Interviewer: How does the starting minibinder sit on its target, a Bacillota DNA-binding transcriptional regulator with an XRE-family HTH domain?

The target is MANIEKLRRKAKLSQMQLATAMGVTQGTVSQWETGEIKPRANKLIELAKILNCSIDELFATEDVKVG

The starting design is SAKKLIEILEKFADYLAEKLDKQEDEDEESVKILEEAAKYGESVVSRVEKYEKKSKKSSKKEKKTYRTKLERLKLYIKIAKKYAKIIKKKLASQ

Folding the sequences together gives this model.
Amino acid sequence: MANIEKLRRKAKLSQMQLATAMGVTQGTVSQWETGEIKPRANKLIELAKILNCSIDELFATEDVKVG
Amino acid sequence: SAKKLIEILEKFADYLAEKLDKQEDEDEESVKILEEAAKYGESVVSRVEKYEKKSKKSSKKEKKTYRTKLERLKLYIKIAKKYAKIIKKKLASQ
Repeated sequence: MANIEKLRRKAKLSQMQLATAMGVTQGTVSQWETGEIKPRANKLIELAKILNCSIDELFATEDVKVG
Repeated sequence: SAKKLIEILEKFADYLAEKLDKQEDEDEESVKILEEAAKYGESVVSRVEKYEKKSKKSSKKEKKTYRTKLERLKLYIKIAKKYAKIIKKKLASQ
């Protein structure tokens, strides 16, 4: 998911730092960022918490649906 | 009771997480499955919130527990809607 990289950089975390916080490998974080794999649902919730963002922000590339 | 609310929330959160985690296809059937799961989840949330308003007997600890699980369920519902929207856009662009 391309938005993960943008939000990770905004939080000033390296891929390795995010991987450590998430309990996954750096390779897994790289695959999430390229879109090669999608994070499991519980990992998306953890990503939002660690990156201090909303689920909407994780999916935001002009997703304007509200509510 | 709070115990029943927690059980309902846990059961449906498990159901939704499983649907999200097993979803690999990007076809119209997958969109339908995700949208139906989200709609059903919203009805569960609505029922739980309605019962919460009518009952004030829960302990502070029990309230924190089911509020946490209610919020987690709401997040899974949102994720399901986001994936359904992404798949719809991909299908429309083919």

Designer: Every structure here is predicted, and each binding outcome is computed from the modelled interface, not measured. The binder's third helix lays R72, L75, Y76, I79, Y83 and I86 across a hydrophobic patch formed by target A41, L44, I45, I55 and F59, while its K78 and K82 form salt bridges with target D56. Binder L20 and D21 in the first helix, and Q23 in the following loop, meet the target around K38, R40 and A41.

Interviewer: What do the binder changes V45A, L75M and K78R do?

Designer: The candidate ranks better and becomes the incumbent, the design to beat. Flexible M75 keeps leucine's contact with target I45 and also reaches I55, while R78 preserves the bridge to target D56. Binder position 45, in the second helix, lies outside the interface. Wider packing may help, but no change is isolated.

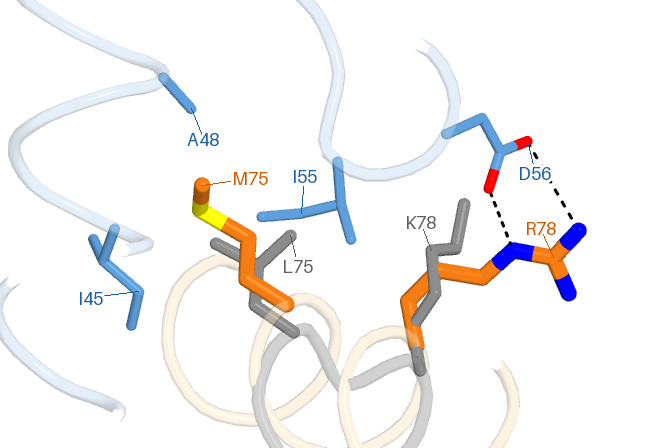
K78R and L75M beside target I45, I55 and D56, with old side chains gray, new ones orange and target residues blue. Throughout, dashed lines are the polar contacts of just the one model drawn; the text counts only contacts that most of the models share.

Interviewer: Building on that, what about L20D, M75I and R78Q?

Designer: Predicted binding is greatly reduced, with no reliable placement on the target. Plausibly, aspartate is poorly suited to leucine's spot against target A41, and neutral glutamine cannot replace the salt bridge to target D56.

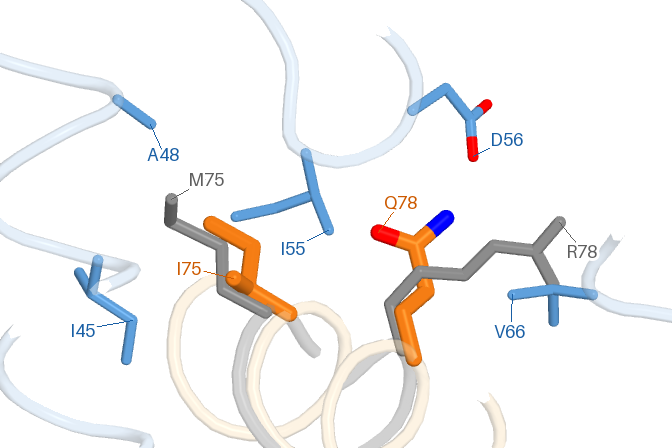
M75I and R78Q near target I45, I55 and D56.

Interviewer: And L20E, R72N and I79M?

Designer: This candidate ranks much worse, and its position is uncertain. A charge again replaces binder L20, and methionine may fit less snugly than branched I79 among target L44, I55 and F59. R72 had rested on target I45, so any of the changes could contribute.

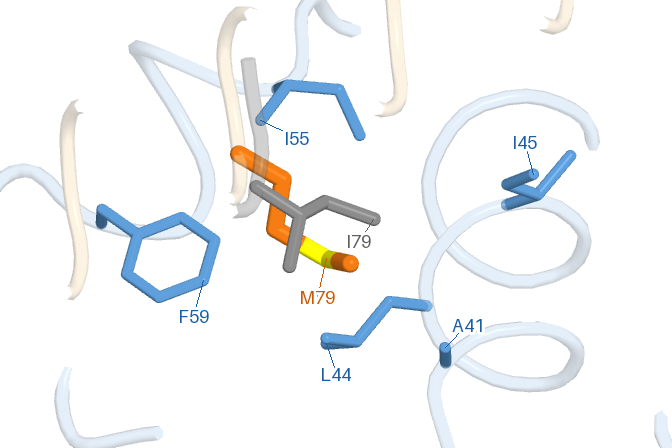
I79M, overlaid on the earlier pose, among target L44, I55 and F59.

Interviewer: How do D21E, Q23H and R78W fare?

Designer: They are computed to be strongly unfavorable, leaving no dependable arrangement. In the incumbent, D21 hydrogen-bonds to the backbone of target A41, Q23 makes a backbone hydrogen bond with target K38, and R78 pairs with target D56. Disturbing these polar links may be the cost.

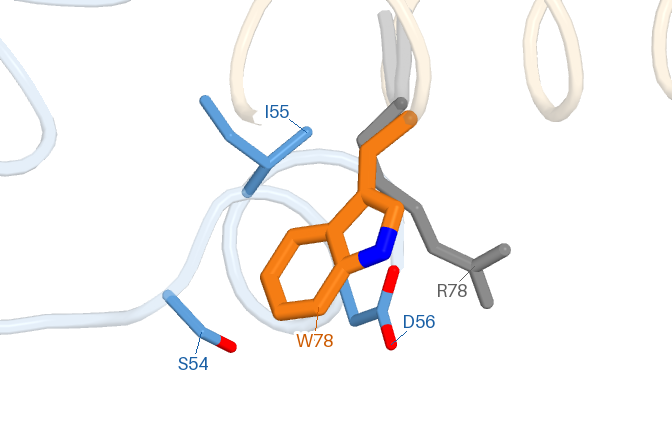
R78W, overlaid on the earlier pose, beside target I55 and D56.

Interviewer: What happens with L20A, Q23M and R78L?

Designer: Predicted binding is sharply reduced. A20 and M23 only graze the target, losing the hydrogen bonds to its K38. L78 still lies against target I55 but cannot form a salt bridge. A new contact between binder I79 and target A41 apparently does not compensate.

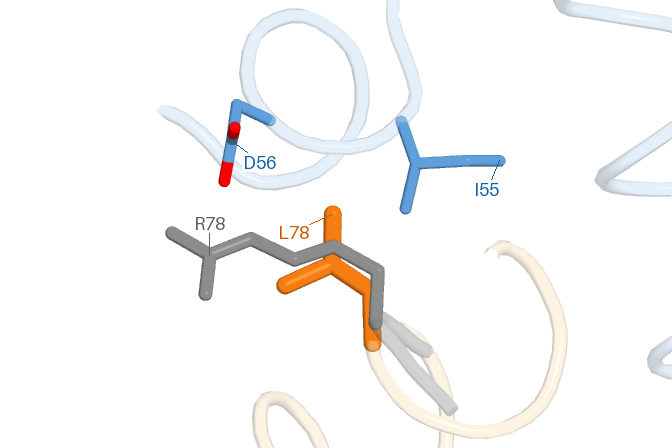
R78L beside target I55 and D56.

Interviewer: What about Y76E alone?

Designer: It is predicted to be highly deleterious, and the binder finds no clear seat. The tyrosine covered target A41, N42 and I45. I infer that this largely nonpolar surface suits a broad ring far more than a carboxylate, which is costly to remove from water.

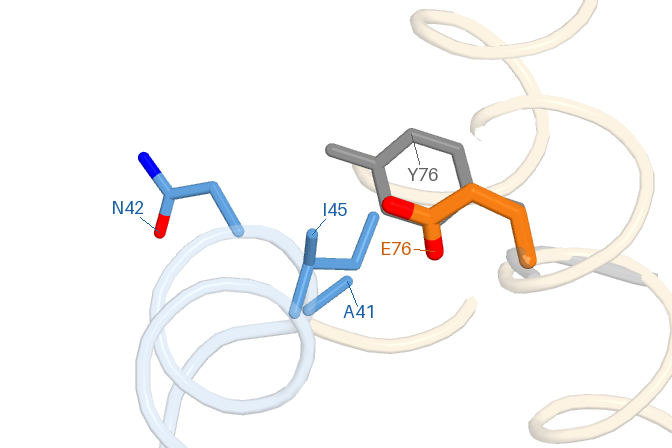
Y76E, overlaid on the earlier pose, with target A41, N42 and I45.

Interviewer: And R72K, R78Q and K82F?

Designer: That ranks worse. K72 still touches target I45, and F82 spreads onto target I55, V64, K65 and V66. However, the salt bridges to target D56 disappear and binder Y83 leaves target L44, losses that seem to outweigh the added packing.

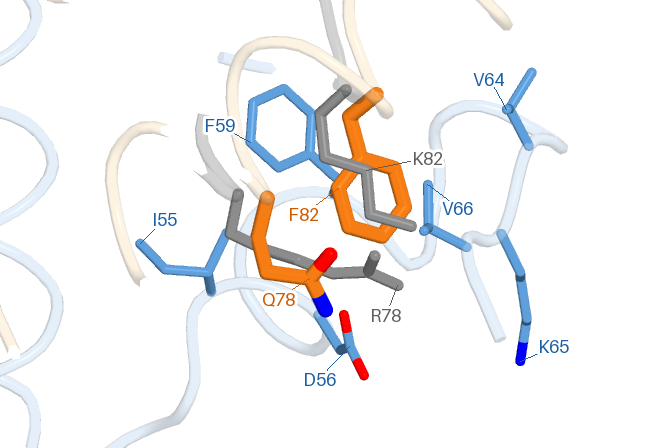
K82F and R78Q with target I55, D56, F59 and V64 to V66.

Interviewer: Where do M75Q, R78Q and I86D land?

Designer: They rank far worse. Q75 keeps methionine's partners, but Q78 gives up the bridge to target D56, and D86 scarcely reaches target F59, where isoleucine had packed. Polar groups are probably poor cover for this hydrophobic patch.

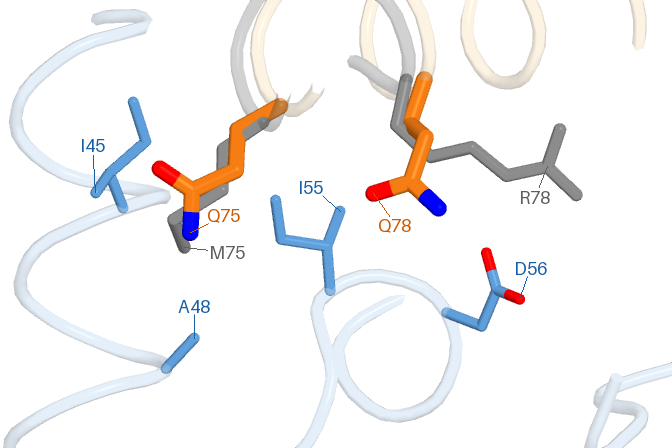
M75Q and R78Q near target I45, I55 and D56.

Interviewer: What of D21E, Y76F and Y83V?

Designer: The combination is computed to be very unfavorable, and its new contacts are unclear. Valine is probably too small to span target K38, L44 and F59 as Y83 did, though the longer acid at binder 21 or the missing hydroxyl at 76 could also matter.

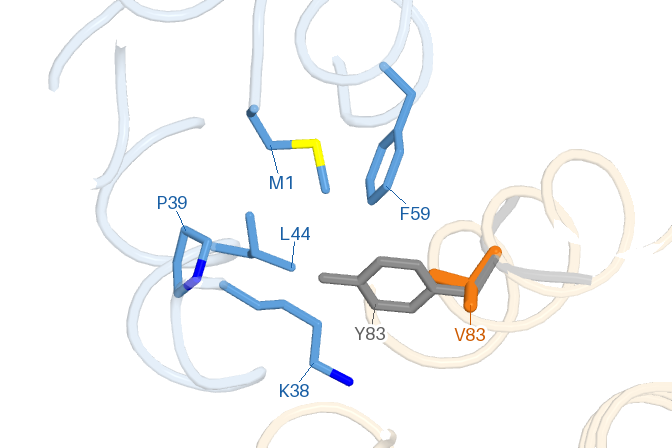
Y83V, overlaid on the earlier pose, near target K38, L44 and F59.

Interviewer: How about E18N?

Designer: Predicted binding is essentially unchanged, so the incumbent stays. Neither side chain at this first-helix position steadily engages the target, which probably explains why removing the charge matters little.

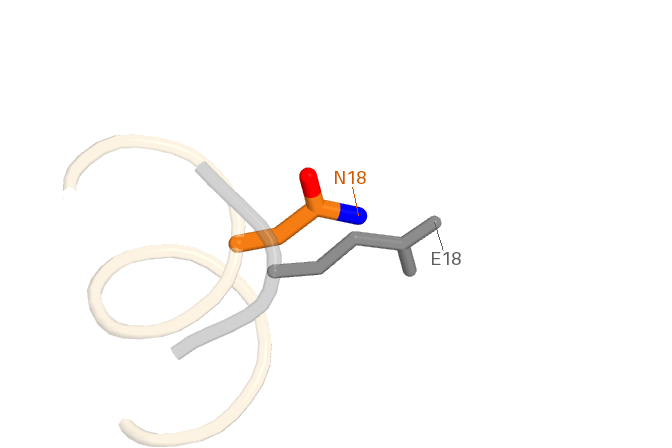
E18N, with no target residue close enough to draw.

Interviewer: And Q23L, Y76A and R78Y?

Designer: These are predicted to be strongly deleterious, with no trustworthy bound arrangement. Alanine removes the ring over target A41 and I45, and tyrosine at 78 offers target D56 no positive charge. Both are plausible costs, inseparable here from the loop change near target K38.

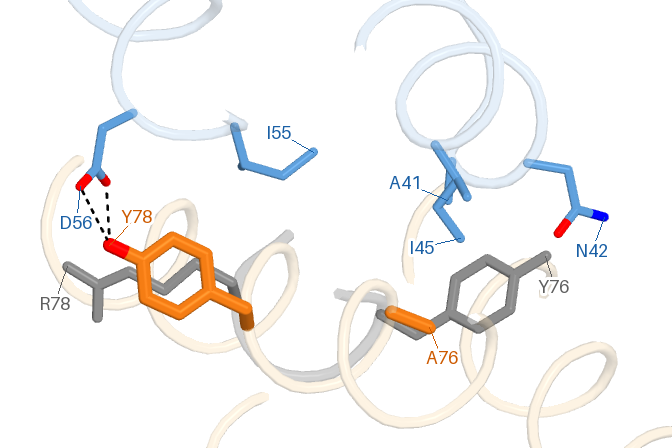
R78Y and Y76A with target A41, I45, I55 and D56.

Interviewer: What comes of D21Y, Y76T and I79F?

Designer: The candidate ranks much worse and cannot be placed with confidence. Threonine probably covers less of the target than Y76 did, while the new rings may crowd the sites where D21 met target R40 and I79 met target L44, I55 and F59.

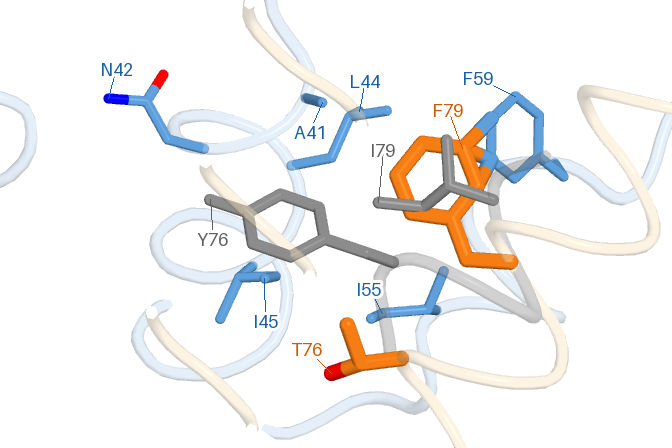
I79F and Y76T among target A41, L44, I45, I55 and F59.

Interviewer: What about L20A, D21E and Q23E?

Designer: Predicted binding is greatly reduced, and the binder's orientation becomes uncertain. Since the third helix is unaltered, this suggests that the segment facing target K38, R40 and A41 matters in its own right.

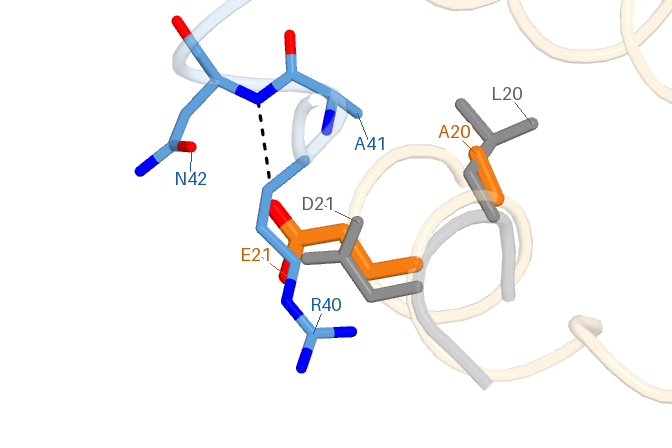
D21E and L20A beside target R40, A41 and N42.

Interviewer: How does K82E do?

Designer: It is computed to be unfavorable. Glutamate still leans on target F59, but the salt bridge with target D56 becomes a meeting of negative charges. Repulsion is the likely penalty.

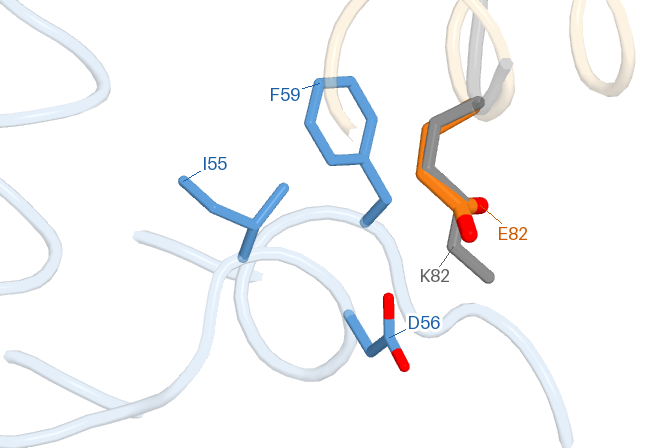
K82E beside target I55, D56 and F59.

Interviewer: And Y83F?

Designer: It ranks far worse. The ring stays on target L44 and F59 but loses target K38, and binder R78 loses its bridge to target D56. The hydroxyl may help position the helix, although no hydrogen bond is identified for it, so the contacts only partly explain the drop.

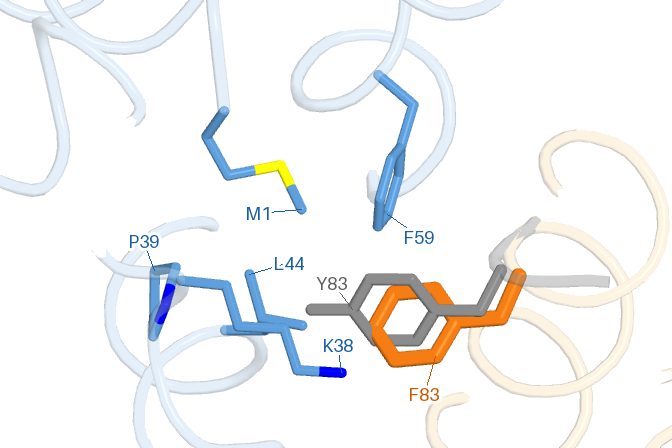
Y83F near target K38, L44 and F59.

Interviewer: What does K82H do?

Designer: Predicted binding is improved, and H82 joins the incumbent. Histidine keeps the contact with target F59 and trades lysine's salt bridge for a hydrogen bond to target D56. A compact ring that can donate a hydrogen bond may suit these aromatic and acidic neighbours at once.

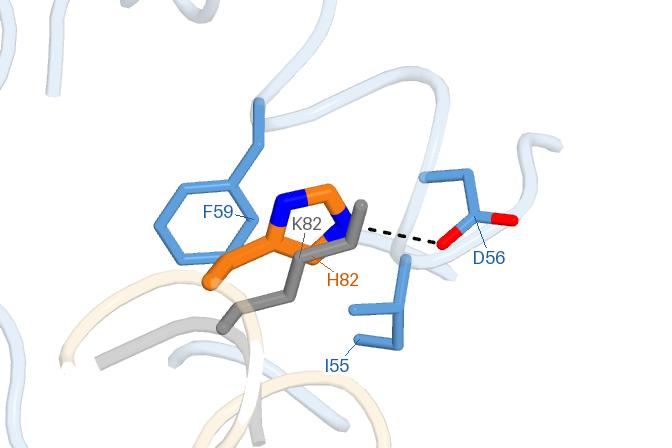
K82H beside target I55, D56 and F59.

Interviewer: From there, what about L20I, G41A and R72D?

Designer: They are predicted to be beneficial, and all are carried forward. R72 sat near the similarly charged target K49, whereas D72 forms a salt bridge with it. I20 stays against target A41, though the backbone hydrogen bonds from binder 20 and 23 to target K38 go. Binder Y76 gains target N42, and I79 gains target I45. The binder's own A41 makes no lasting target contact but might steady the second helix. Charge reversal is an appealing explanation, though no candidate isolates it.

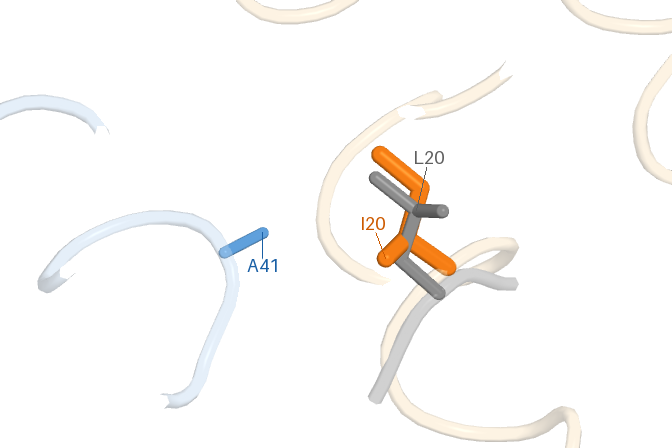
L20I beside target A41.

Interviewer: How do A17V, I20F and Y83R compare?

Designer: They rank much worse. On the first helix, V17 now sits against target A41, and F20 extends to target K38, R40 and L44. But R83 retains only target K38, abandoning L44 and F59. Losing that aromatic packing may outweigh the gains.

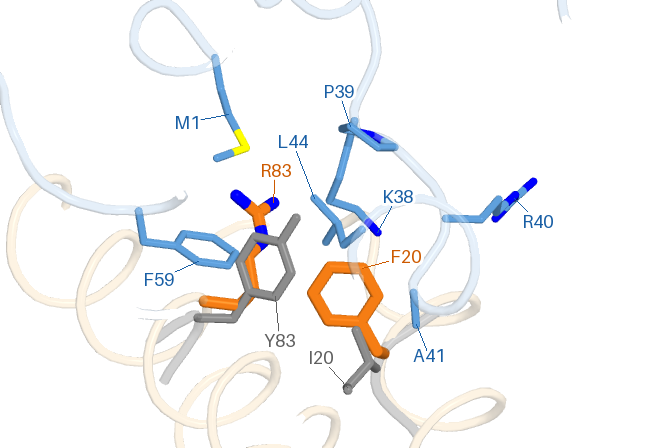
I20F and Y83R with target K38, R40, A41, L44 and F59.

Interviewer: Which design is best overall?

Designer: The one carrying L20I, G41A, V45A, R72D, L75M, K78R and K82H. It ranks far better than the start and has a confidently predicted interface.

Its sequence is SAKKLIEILEKFADYLAEKIDKQEDEDEESVKILEEAAKYAESVASRVEKYEKKSKKSSKKEKKTYRTKLEDLKMYIRIAKHYAKIIKKKLASQ

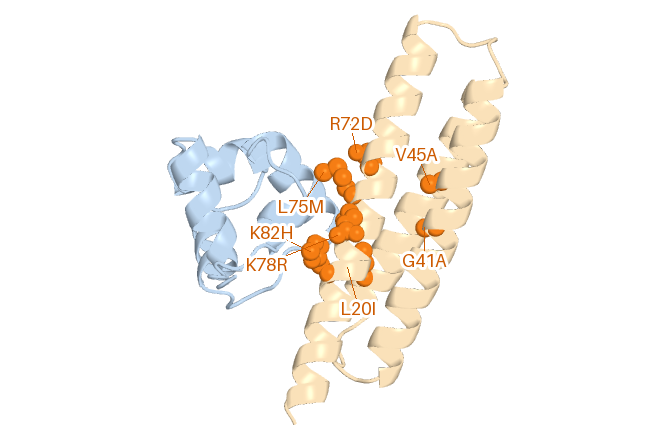
The final complex, with the target pale blue, the binder pale orange and side chains that differ from the start as orange spheres.

Interviewer: So what does this target want from a binder?

Designer: The predictions favor a helix covering target L44, I45, I55 and F59 with hydrophobic M75, I79 and I86 and with tyrosines at 76 and 83. Around that core they favor complementary polar groups: an acid at 72 for target K49, and a positive charge at 78 and histidine at 82 for target D56. On the first helix, they favor a branched hydrophobic residue at 20 against target A41 and aspartate at 21 pairing with target R40.

Single changes argue against glutamate at binder 76 or 82 and against removing the hydroxyl of Y83. The other preferences come from combined changes and are less certain, but they suggest avoiding small or acidic residues at 20, uncharged ones at 78, and extra packing bought at the expense of the core or the links to target D56.